# Side-chain chemistry at the interface between a minibinder and a bacterial superoxide dismutase

A protein surface that mixes arginines, histidines and acidic groups with glycines and aliphatic side chains poses an awkward chemical problem. A binder must fit its contours while compensating the polar groups that it shields from water. The site considered here, on a bacterial superoxide dismutase, is such a surface, built from helices and neighbouring loops.

The target sequence is: MSIITRRQVIGTAALTATGVALAGNASGAAAQGAGSTAAAFAGKHTPKPLRFNPAKLTGLSERLITSHWENNYQGSVRGLNTIEARLAAAMADPDFPPVAYAGLKREELHRTGSVVLHEYYFDALGGNGNPGGSIYEALDGWFGSFDAWQAEFRRTAMSLAGGSGWCILSYNRHTKSLHNYWAFDHMHGAATGAPLIALDMYEHSFHMDYGAAAAKYVDAFIANLDWEVVDARYRAAQA

The starting design, a helical minibinder of 75 residues, is: MSEELKKLLEEMKEAAEKGEYDKAFDIFVDIQVYAGSQSDKIYKRVSNFAENNNSMKLLKENPEELVERLLKAFQ

Here is the predicted structure of the unmutated complex.
Amino acid sequence: MSIITRRQVIGTAALTATGVALAGNASGAAAQGAGSTAAAFAGKHTPKPLRFNPAKLTGLSERLITSHWENNYQGSVRGLNTIEARLAAAMADPDFPPVAYAGLKREELHRTGSVVLHEYYFDALGGNGNPGGSIYEALDGWFGSFDAWQAEFRRTAMSLAGGSGWCILSYNRHTKSLHNYWAFDHMHGAATGAPLIALDMYEHSFHMDYGAAAAKYVDAFIANLDWEVVDARYRAAQA
Amino acid sequence: MSEELKKLLEEMKEAAEKGEYDKAFDIFVDIQVYAGSQSDKIYKRVSNFAENNNSMKLLKENPEELVERLLKAFQ
């Protein structure tokens, strides 16, 4: 009754089963050789603790932040470790199918993006929302005014409401320019863009507190921004 | 449903029923990898499901529901 497609092409089933089975079996083999596993596939990521007390944010509840950190972010860290172990196992198999390997690389990118963007998101919270520093001057100059930058940032974020993705203030290290970009998933981003602000616009990031009222969520995020963190990112991206 | 997807779903459910939740989670990740081998459309649906649900909670509390919802995302 749930088996509409249970006999698809043998080649597909064998290929994917072989790839998953090899990856699954090689998880034990990769664990055996963990000390010799290349750093790129070590699978030793650990969650970064929140640097602020989530009970003290304004307009973003402790329950929301804790659930977001524990379920979405921690899950991505765990999944990234799994994928790195699967890649290590695939590297040890000269017959690992290319189509299965592409699937591992896709998930690696997806999990890496999720881990990094969530860390940028959480690490920029816990501030008083008051802009300053060289990033303020740069946004004021680049967009004509700071208020113009913020209006464009809000508009970009609201273009994602009701769907999924990220609104990212980015410094492009190649073009030496500041832009607000949207990203429709964890894998989407501007080439050579260094994120300065990553605003999570997936519904899991706000629905518990705001339901469909994404604009109020964006207000709360901005009010909690730590502009010292953003400014430090800006200075680092220019180095 | 392909034989590989059926096998992955059964293995994930069995691991969760035995209380082996880390193993069950690893298989859930393997199912997401499998979704990507099928099509970008299926991958997007499975990834969005994972983003909008607490998969570890489902594995611990109702692994059969997780299986059913994943099957739907593959359709």
């Amino acid at each position: 009754m749930s088996i509409i497609t249970r006999r698809q092409v043998i080649g597909t089933a064998a290929l994917t089963a072989t790839g998953v089975a090899l990856a699954g079996n090689a998880s034990g083999a990769a664990a055996q050789g963990a000390g010799s596993t290349a750093a790129a596939f070590a699978g030793k990521h650990t969650p970064k603790p929140l640097r602020f007390n989530p009970a003290k944010l304004t307009g973003l509840s402790e329950r929301l932040i804790t659930s977001h950190w524990e379920n979405n972010y921690q899950g991505s860290v765990r999944g990234l470790n799994t994928i790195e172990a699967r890649l290590a196992a695939a590297m040890a198999d000269p017959d690992f199918p290319p189509v299965a390997y592409a699937g591992l690389k896709r998930e690696e990118l997806h999990r890496t993006g999720s881990v990094v963007l969530h860390e940028y998101y959480f690490d920029a919270l816990g501030g008083n929302g008051n802009p300053g520093g060289s990033i303020y001057e740069a946004l004021d100059g680049w967009f004509g005014s700071f208020d113009a930058w913020q209006a464009e940032f809000r508009r970009t974020a609201m273009s994602l409401a009701g769907g999924s993705g990220w609104c990212i203030l980015s410094y492009n290290r190649h073009t030496k320019s500041l832009h607000n970009y949207w990203a429709f998933d964890h894998m989407h981003g501007a080439a050579t863009g260094a994120p300065l602000i990553a605003l999570d616009m997936y519904e899991h990031s706000f629905h518990m507190d705001y339901g469909a009222a994404a604009a109020k969520y964006v207000d709360a995020f901005i009010a909690n921004l730590d502009w010292e963190v953003v400014d430090a990112r800006y200075r680092a991206a220019q180095a | 449903m392909s034989e590989e997807l059926k096998k992955l779903l059964e293995e994930m459910k069995e691991a969760a029923e035995k209380g082996e939740y880390d193993k069950a989670f690893d298989i859930f990740v393997d199912i997401q990898v499998y979704a990507g081998s099928q099509s970008d459309k299926i991958y997007k649906r499975v990834s969005n499901f994972a983003e909008n649900n607490n998969s570890m909670k489902l594995l611990k509390e109702n692994p059969e529901e997780l299986v059913e919802r994943l099957l739907k995302a593959f359709q």

All structures and binding effects described here come from computation, and only experiment could confirm them. Each round makes one substitution in the working design, the best binder up to that point, and is judged against it.

## Helix 2 and the target's helical face

Round 1 makes V29→H in binder helix 2, where the valine rests against target T82 and I83. The substitution is predicted to be tolerated, without benefit, so valine stays. In a shifted pose, the histidine hydrogen-bonds to the backbone of target G75 and lies against G79 and R111. Binder Y43 and E51 gain polar contacts while Q32 and N54 lose some, and these changes may roughly cancel.

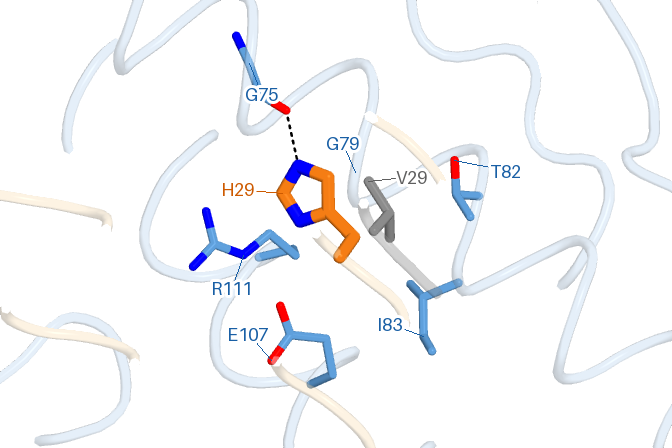
Close-up of V29→H, with the old side chain in gray, the new one in orange, and target G75, G79, T82, I83, E107 and R111 in blue. Here and below, any dashes link polar atoms that lie close in one sampled model; only those that persist from model to model count as bonds in the text.

Round 2 introduces Y34→P at a helix 2 position that has no persistent contact with the target. The variant is a poorer predicted binder and cannot be placed reliably on the site. Proline lacks the amide hydrogen that helical bonding requires, so it probably distorts the helix that presents the neighbouring interface residues.

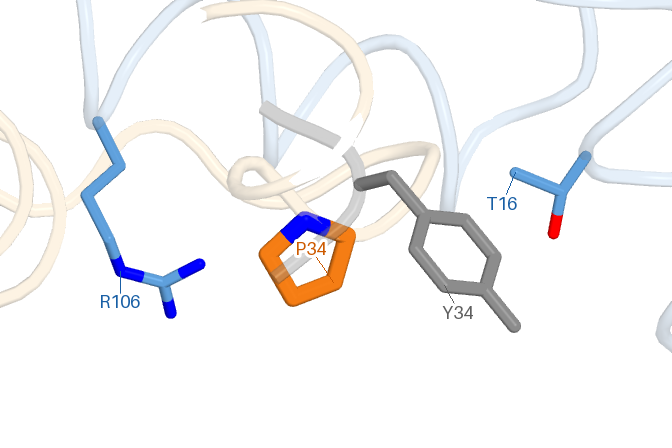
Y34→P laid onto the earlier design's pose, with target T16 and R106.

In round 3, V33→A shortens a helix 2 side chain that sits against target G103, L104 and E107. This is expected to enhance affinity greatly, and it enters the working design. The alanine retains contact with target L104. Binder D26 gains a salt bridge to target R78, binder S37 reaches target V99, and a backbone hydrogen bond joins binder N53 to target N71, although binder Q32 and N54 lose hydrogen bonds. The smaller side chain plausibly lets the whole helix settle more comfortably.

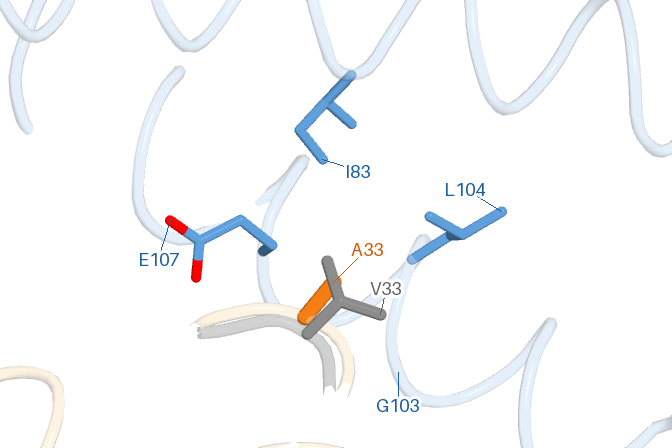
V33→A beside target I83, G103, L104 and E107.

## Helix 3 and its polar partners

Round 4 tests N52→L in helix 3, where the asparagine only grazes target E203 and H204. Predicted binding is essentially unchanged, and the substitution is not kept. Leucine brushes target E203, while backbone hydrogen bonds from binder E51 and N53 to target N72 and N71 disappear. This peripheral side chain seems to contribute little in either form.

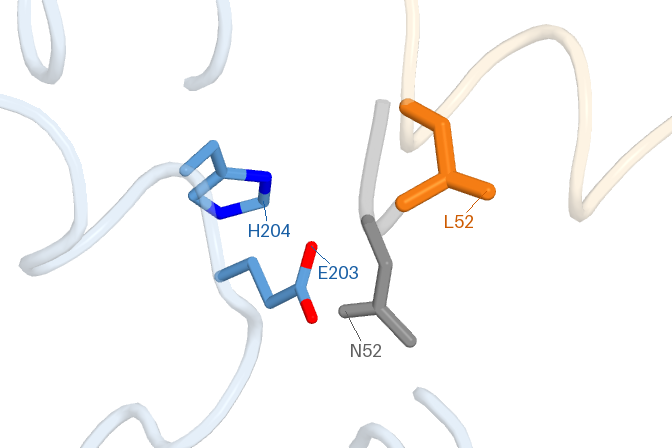
N52→L with target E203 and H204.

Round 5 makes D40→I, replacing a helix 3 aspartate that forms a salt bridge with target R106. The change is predicted to be severely damaging, and no dependable bound arrangement emerges. Isoleucine cannot pair with a guanidinium group, which suggests that the lost charge interaction helps anchor this end of the helix.

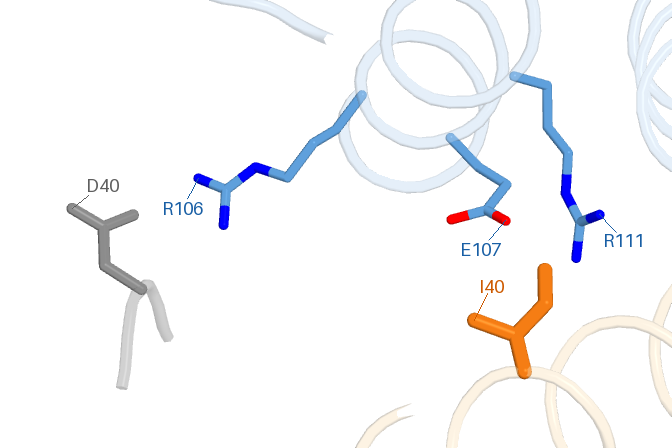
D40→I laid onto the earlier design's pose, with target R106, E107 and R111.

In round 6, Y43→I replaces a helix 3 tyrosine that lies against target R106 and H110 and hydrogen-bonds to E107. The result is a far poorer predicted binder, whose position on the target is uncertain. A branched aliphatic group offers neither the flat ring nor the hydroxyl, so hydrophobicity alone appears insufficient here.

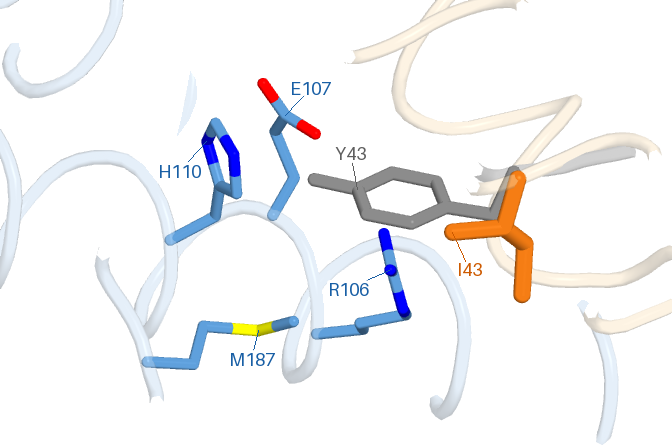
Y43→I with target R106, E107, H110 and M187.

Round 7 makes Y43→P, exchanging the same partner of target R106, H110 and E107 for proline. It is expected to reduce affinity sharply, and the modelled complex is again unreliable. Proline may disturb helix 3, but loss of the tyrosine's interactions is the simpler explanation for both variants.

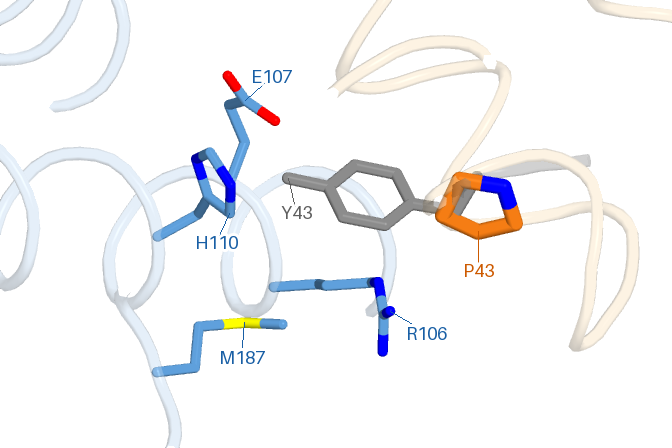
Y43→P with target R106, E107, H110 and M187.

## The aspartates of helix 2

Round 8 introduces D30→P where the aspartate pairs with target R86. The substitution is predicted to be highly damaging and leaves no well-defined binding mode. It removes a salt bridge and puts proline inside a helix at once, so the likely costs of charge and backbone geometry cannot be separated.

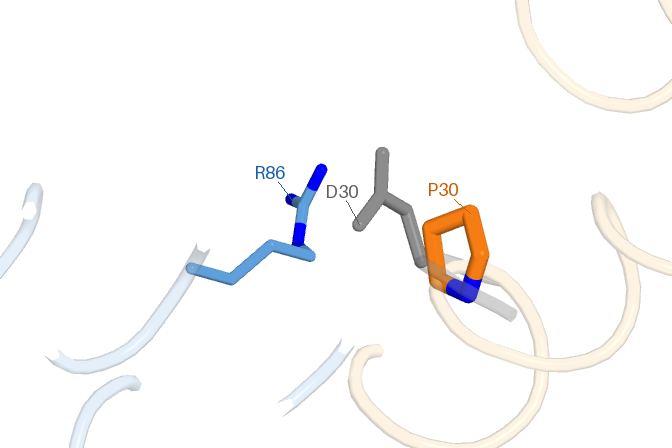
D30→P beside target R86.

In round 9, D26→V replaces an aspartate that forms a salt bridge with target R78 and both touches and hydrogen-bonds to target T82. The variant is a poorer predicted binder. The pose moves, leaving valine in only glancing contact with target G19, T82 and R86, and binder D22, Q32 and N53 also lose interactions. The carboxylate probably helps hold helix 2 in register.

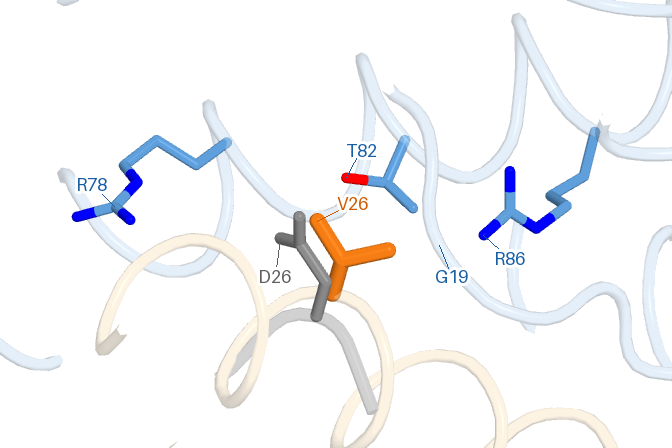
D26→V with target G19, R78, T82 and R86.

## The margins of the interface

Round 10 makes N48→D in helix 3, where the asparagine lies just within reach of target S164. This is predicted to be advantageous and is carried forward. The aspartate makes only light contact with target S164 and Y202, but the binder repositions, bringing its Y43 against target M187 and giving up the backbone hydrogen bond between its N53 and target N71. The benefit may come from this adjustment, since the local contacts explain little.

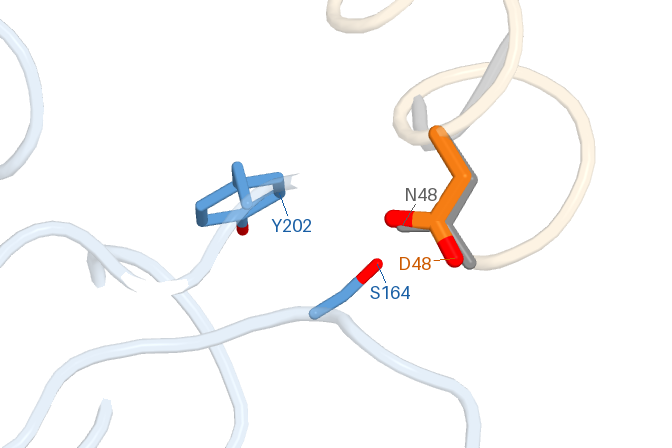
N48→D with target S164 and Y202, the old binder laid onto the new pose.

Round 11 tests F28→Q, at a helix 2 phenylalanine with no lasting target contact. The variant is a far better predicted binder and becomes the working design. Glutamine has no regular partner on the target either, yet the pose changes. Binder Q32 switches its hydrogen bond from target R111 to E107, binder G36 forms a backbone hydrogen bond with target R106, and binder E51 meets target H110. The effect is presumably indirect, perhaps arising from altered packing within the binder.

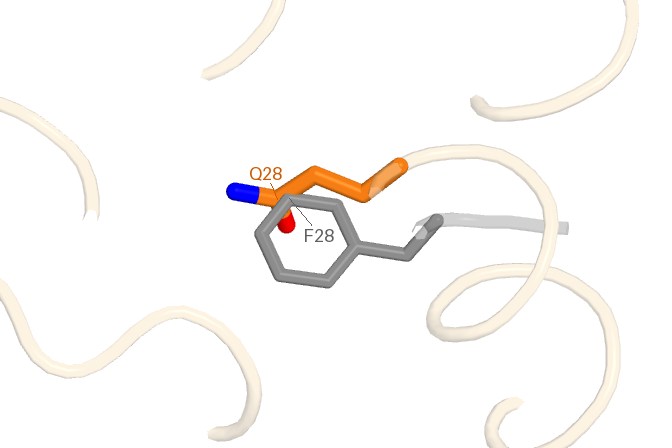
F28→Q, with no target residue near enough to be drawn.

## Across the paired binding helices

In round 12, F25→Y adds a hydroxyl to a helix 2 ring that covers target G75 and R78. The change is predicted to be tolerated, and phenylalanine remains. Tyrosine preserves that packing and hydrogen-bonds to target R111 and the G75 backbone. Other contacts form nearby, though binder D22 loses a backbone hydrogen bond with target R78. The new bonds may only repay the cost of removing water from the hydroxyl.

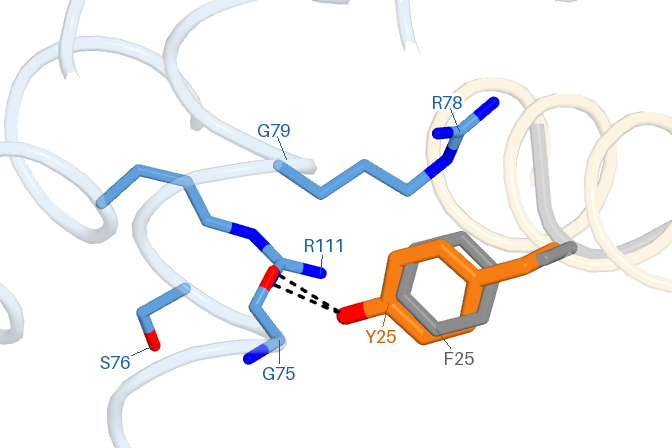
F25→Y among target G75, S76, R78, G79 and R111.

Round 13 makes V29→Q, at a helix 2 valine that now leans on target T82. It is expected to reduce affinity. Glutamine touches target G79 and T82, and binder E51 gains a salt bridge to target R111, but binder A33 parts from target E107. Because histidine is tolerated here in the starting design, size or polarity alone is an unlikely cause. The flexibility of glutamine, or the changed surroundings, may matter more.

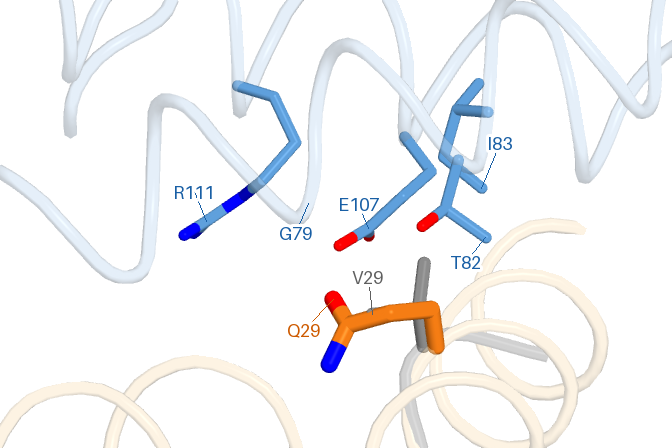
V29→Q with target G79, T82, I83, E107 and R111.

Round 14 introduces E51→D in helix 3. The glutamate nestles among target H110, H186, Y202 and H204, hydrogen-bonds to H186, and makes backbone hydrogen bonds with N72 and H204. Predicted affinity stays about level, so glutamate is retained. Aspartate packs less extensively but keeps those hydrogen bonds and adds one to target H110, suggesting that a carboxylate serves at either length.

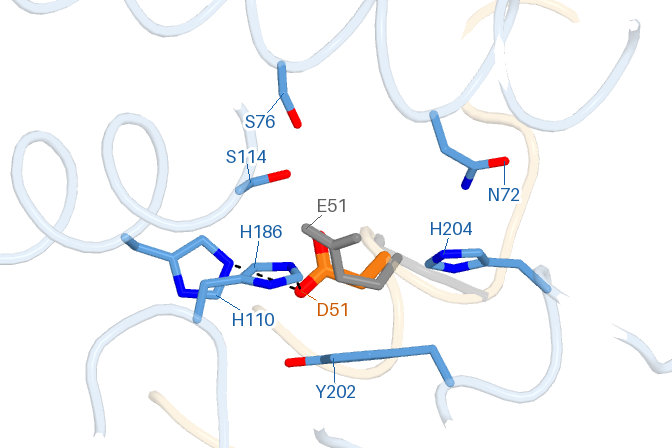
E51→D among target N72, H110, H186, Y202 and H204.

In round 15, Y21→D replaces a helix 2 tyrosine that does not consistently engage the target. It is predicted to be tolerated but is not adopted. The aspartate only skims target R78, probably too loosely for the opposite charges to help much. Elsewhere, binder F25 reaches target G79 and binder N52 bonds to target S164, while binder E51 loses its packing against target H110.

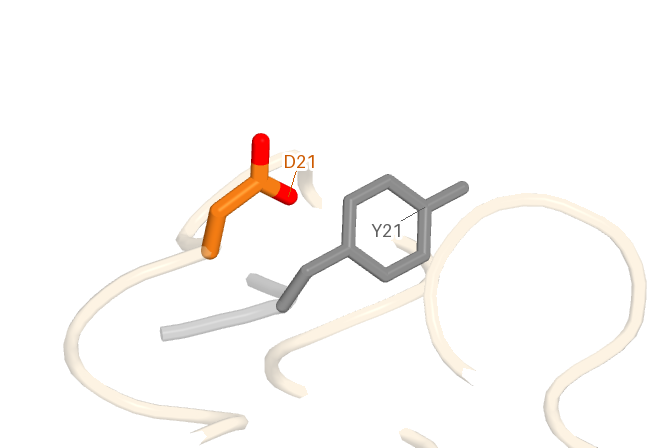
Y21→D, with no target residue near enough to be drawn.

Round 16 makes E51→L, replacing the glutamate that bonds to target H186 and sits among H110, Y202 and H204. The variant is a poorer predicted binder. Leucine keeps only the packing against target H110 and the backbone hydrogen bond with N72, and binder N52 loses its bond to the target H204 backbone. New contacts from binder F25 and K44 apparently do not compensate. Taken with the aspartate variant, this implies that the histidine-rich patch prefers a hydrogen-bonding carboxylate.

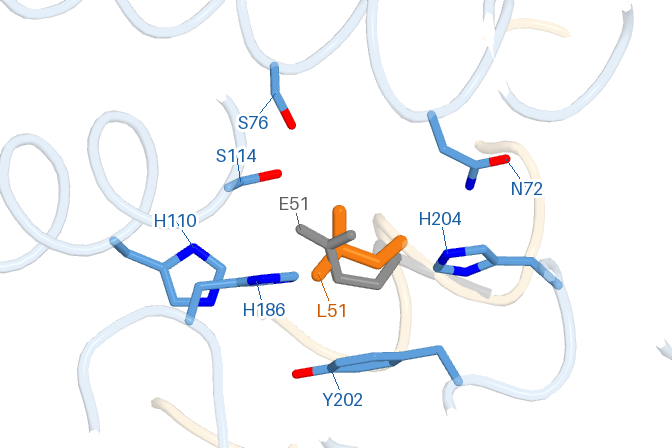
E51→L among target N72, H110, H186, Y202 and H204.

Round 17 tests S37→I in helix 2, where serine abuts target V99. The substitution is predicted to be severely damaging. Isoleucine touches both V99 and A100 of the target, so the contacts alone do not explain the loss. One possibility is that its branched bulk hinders the seating of the helix, as valine may at binder position 33.

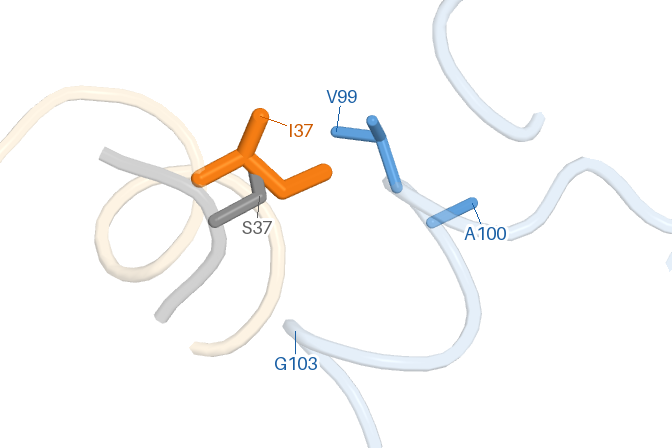
S37→I beside target V99, A100 and G103.

In round 18, Q32→H replaces a helix 2 glutamine that hydrogen-bonds to target E107. The variant is a comparable predicted binder, and glutamine stays. The pose shifts and histidine bonds to target R111 instead. Binder F25 and S39 gain contacts as A33 and E51 lose some, which suggests an even trade between polar partners.

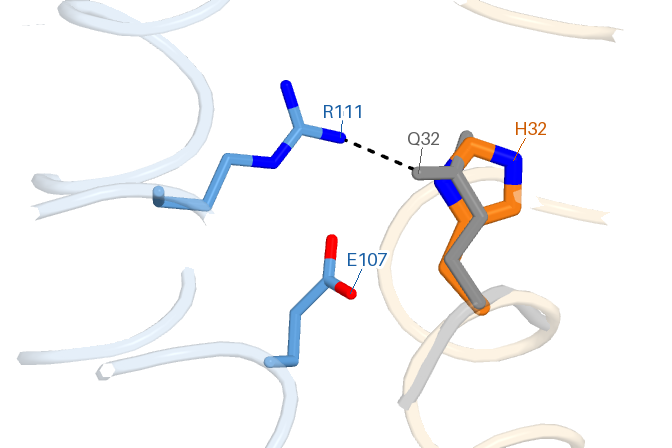
Q32→H with target E107 and R111.

## The interface as a whole

The best design overall carries V33→A/N48→D/F28→Q. It is a far better predicted binder than the starting design, and its interface is modelled with confidence.

Its sequence is: MSEELKKLLEEMKEAAEKGEYDKAFDIQVDIQAYAGSQSDKIYKRVSDFAENNNSMKLLKENPEELVERLLKAFQ

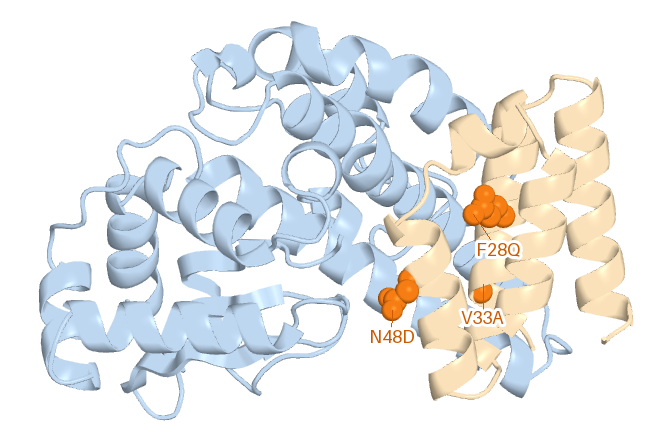
The whole final complex, with the target in pale blue, the binder in pale orange, and the side chains that differ from the start as orange spheres.

The predictions favor a binder that meets this target's arginines with carboxylates. Binder D40 pairs with target R106 and binder D26 with target R78, and an aliphatic replacement at either position is predicted to be damaging. Binder D22 and D30 also form salt bridges, with target R78 and R86 respectively, although no variant isolates the value of their charge. Helix 3 does best with tyrosine at position 43, against target R106, E107, H110 and M187, and with an acid of either length at 51, among the target histidines. Aspartate is preferred to asparagine at binder position 48, where it hydrogen-bonds to target S164 in the final model.

Along helix 2, the predictions favor small residues at 33 and 37, and glutamine over phenylalanine at 28, even without direct target contact. They accept phenylalanine or tyrosine at 25 and glutamine or histidine at 32, and neither replacement tried at 29 improves on valine. They argue against proline within either binding helix, aliphatic groups in place of the anchoring acids or tyrosine, and branched bulk where helix 2 passes target V99, G103 and L104.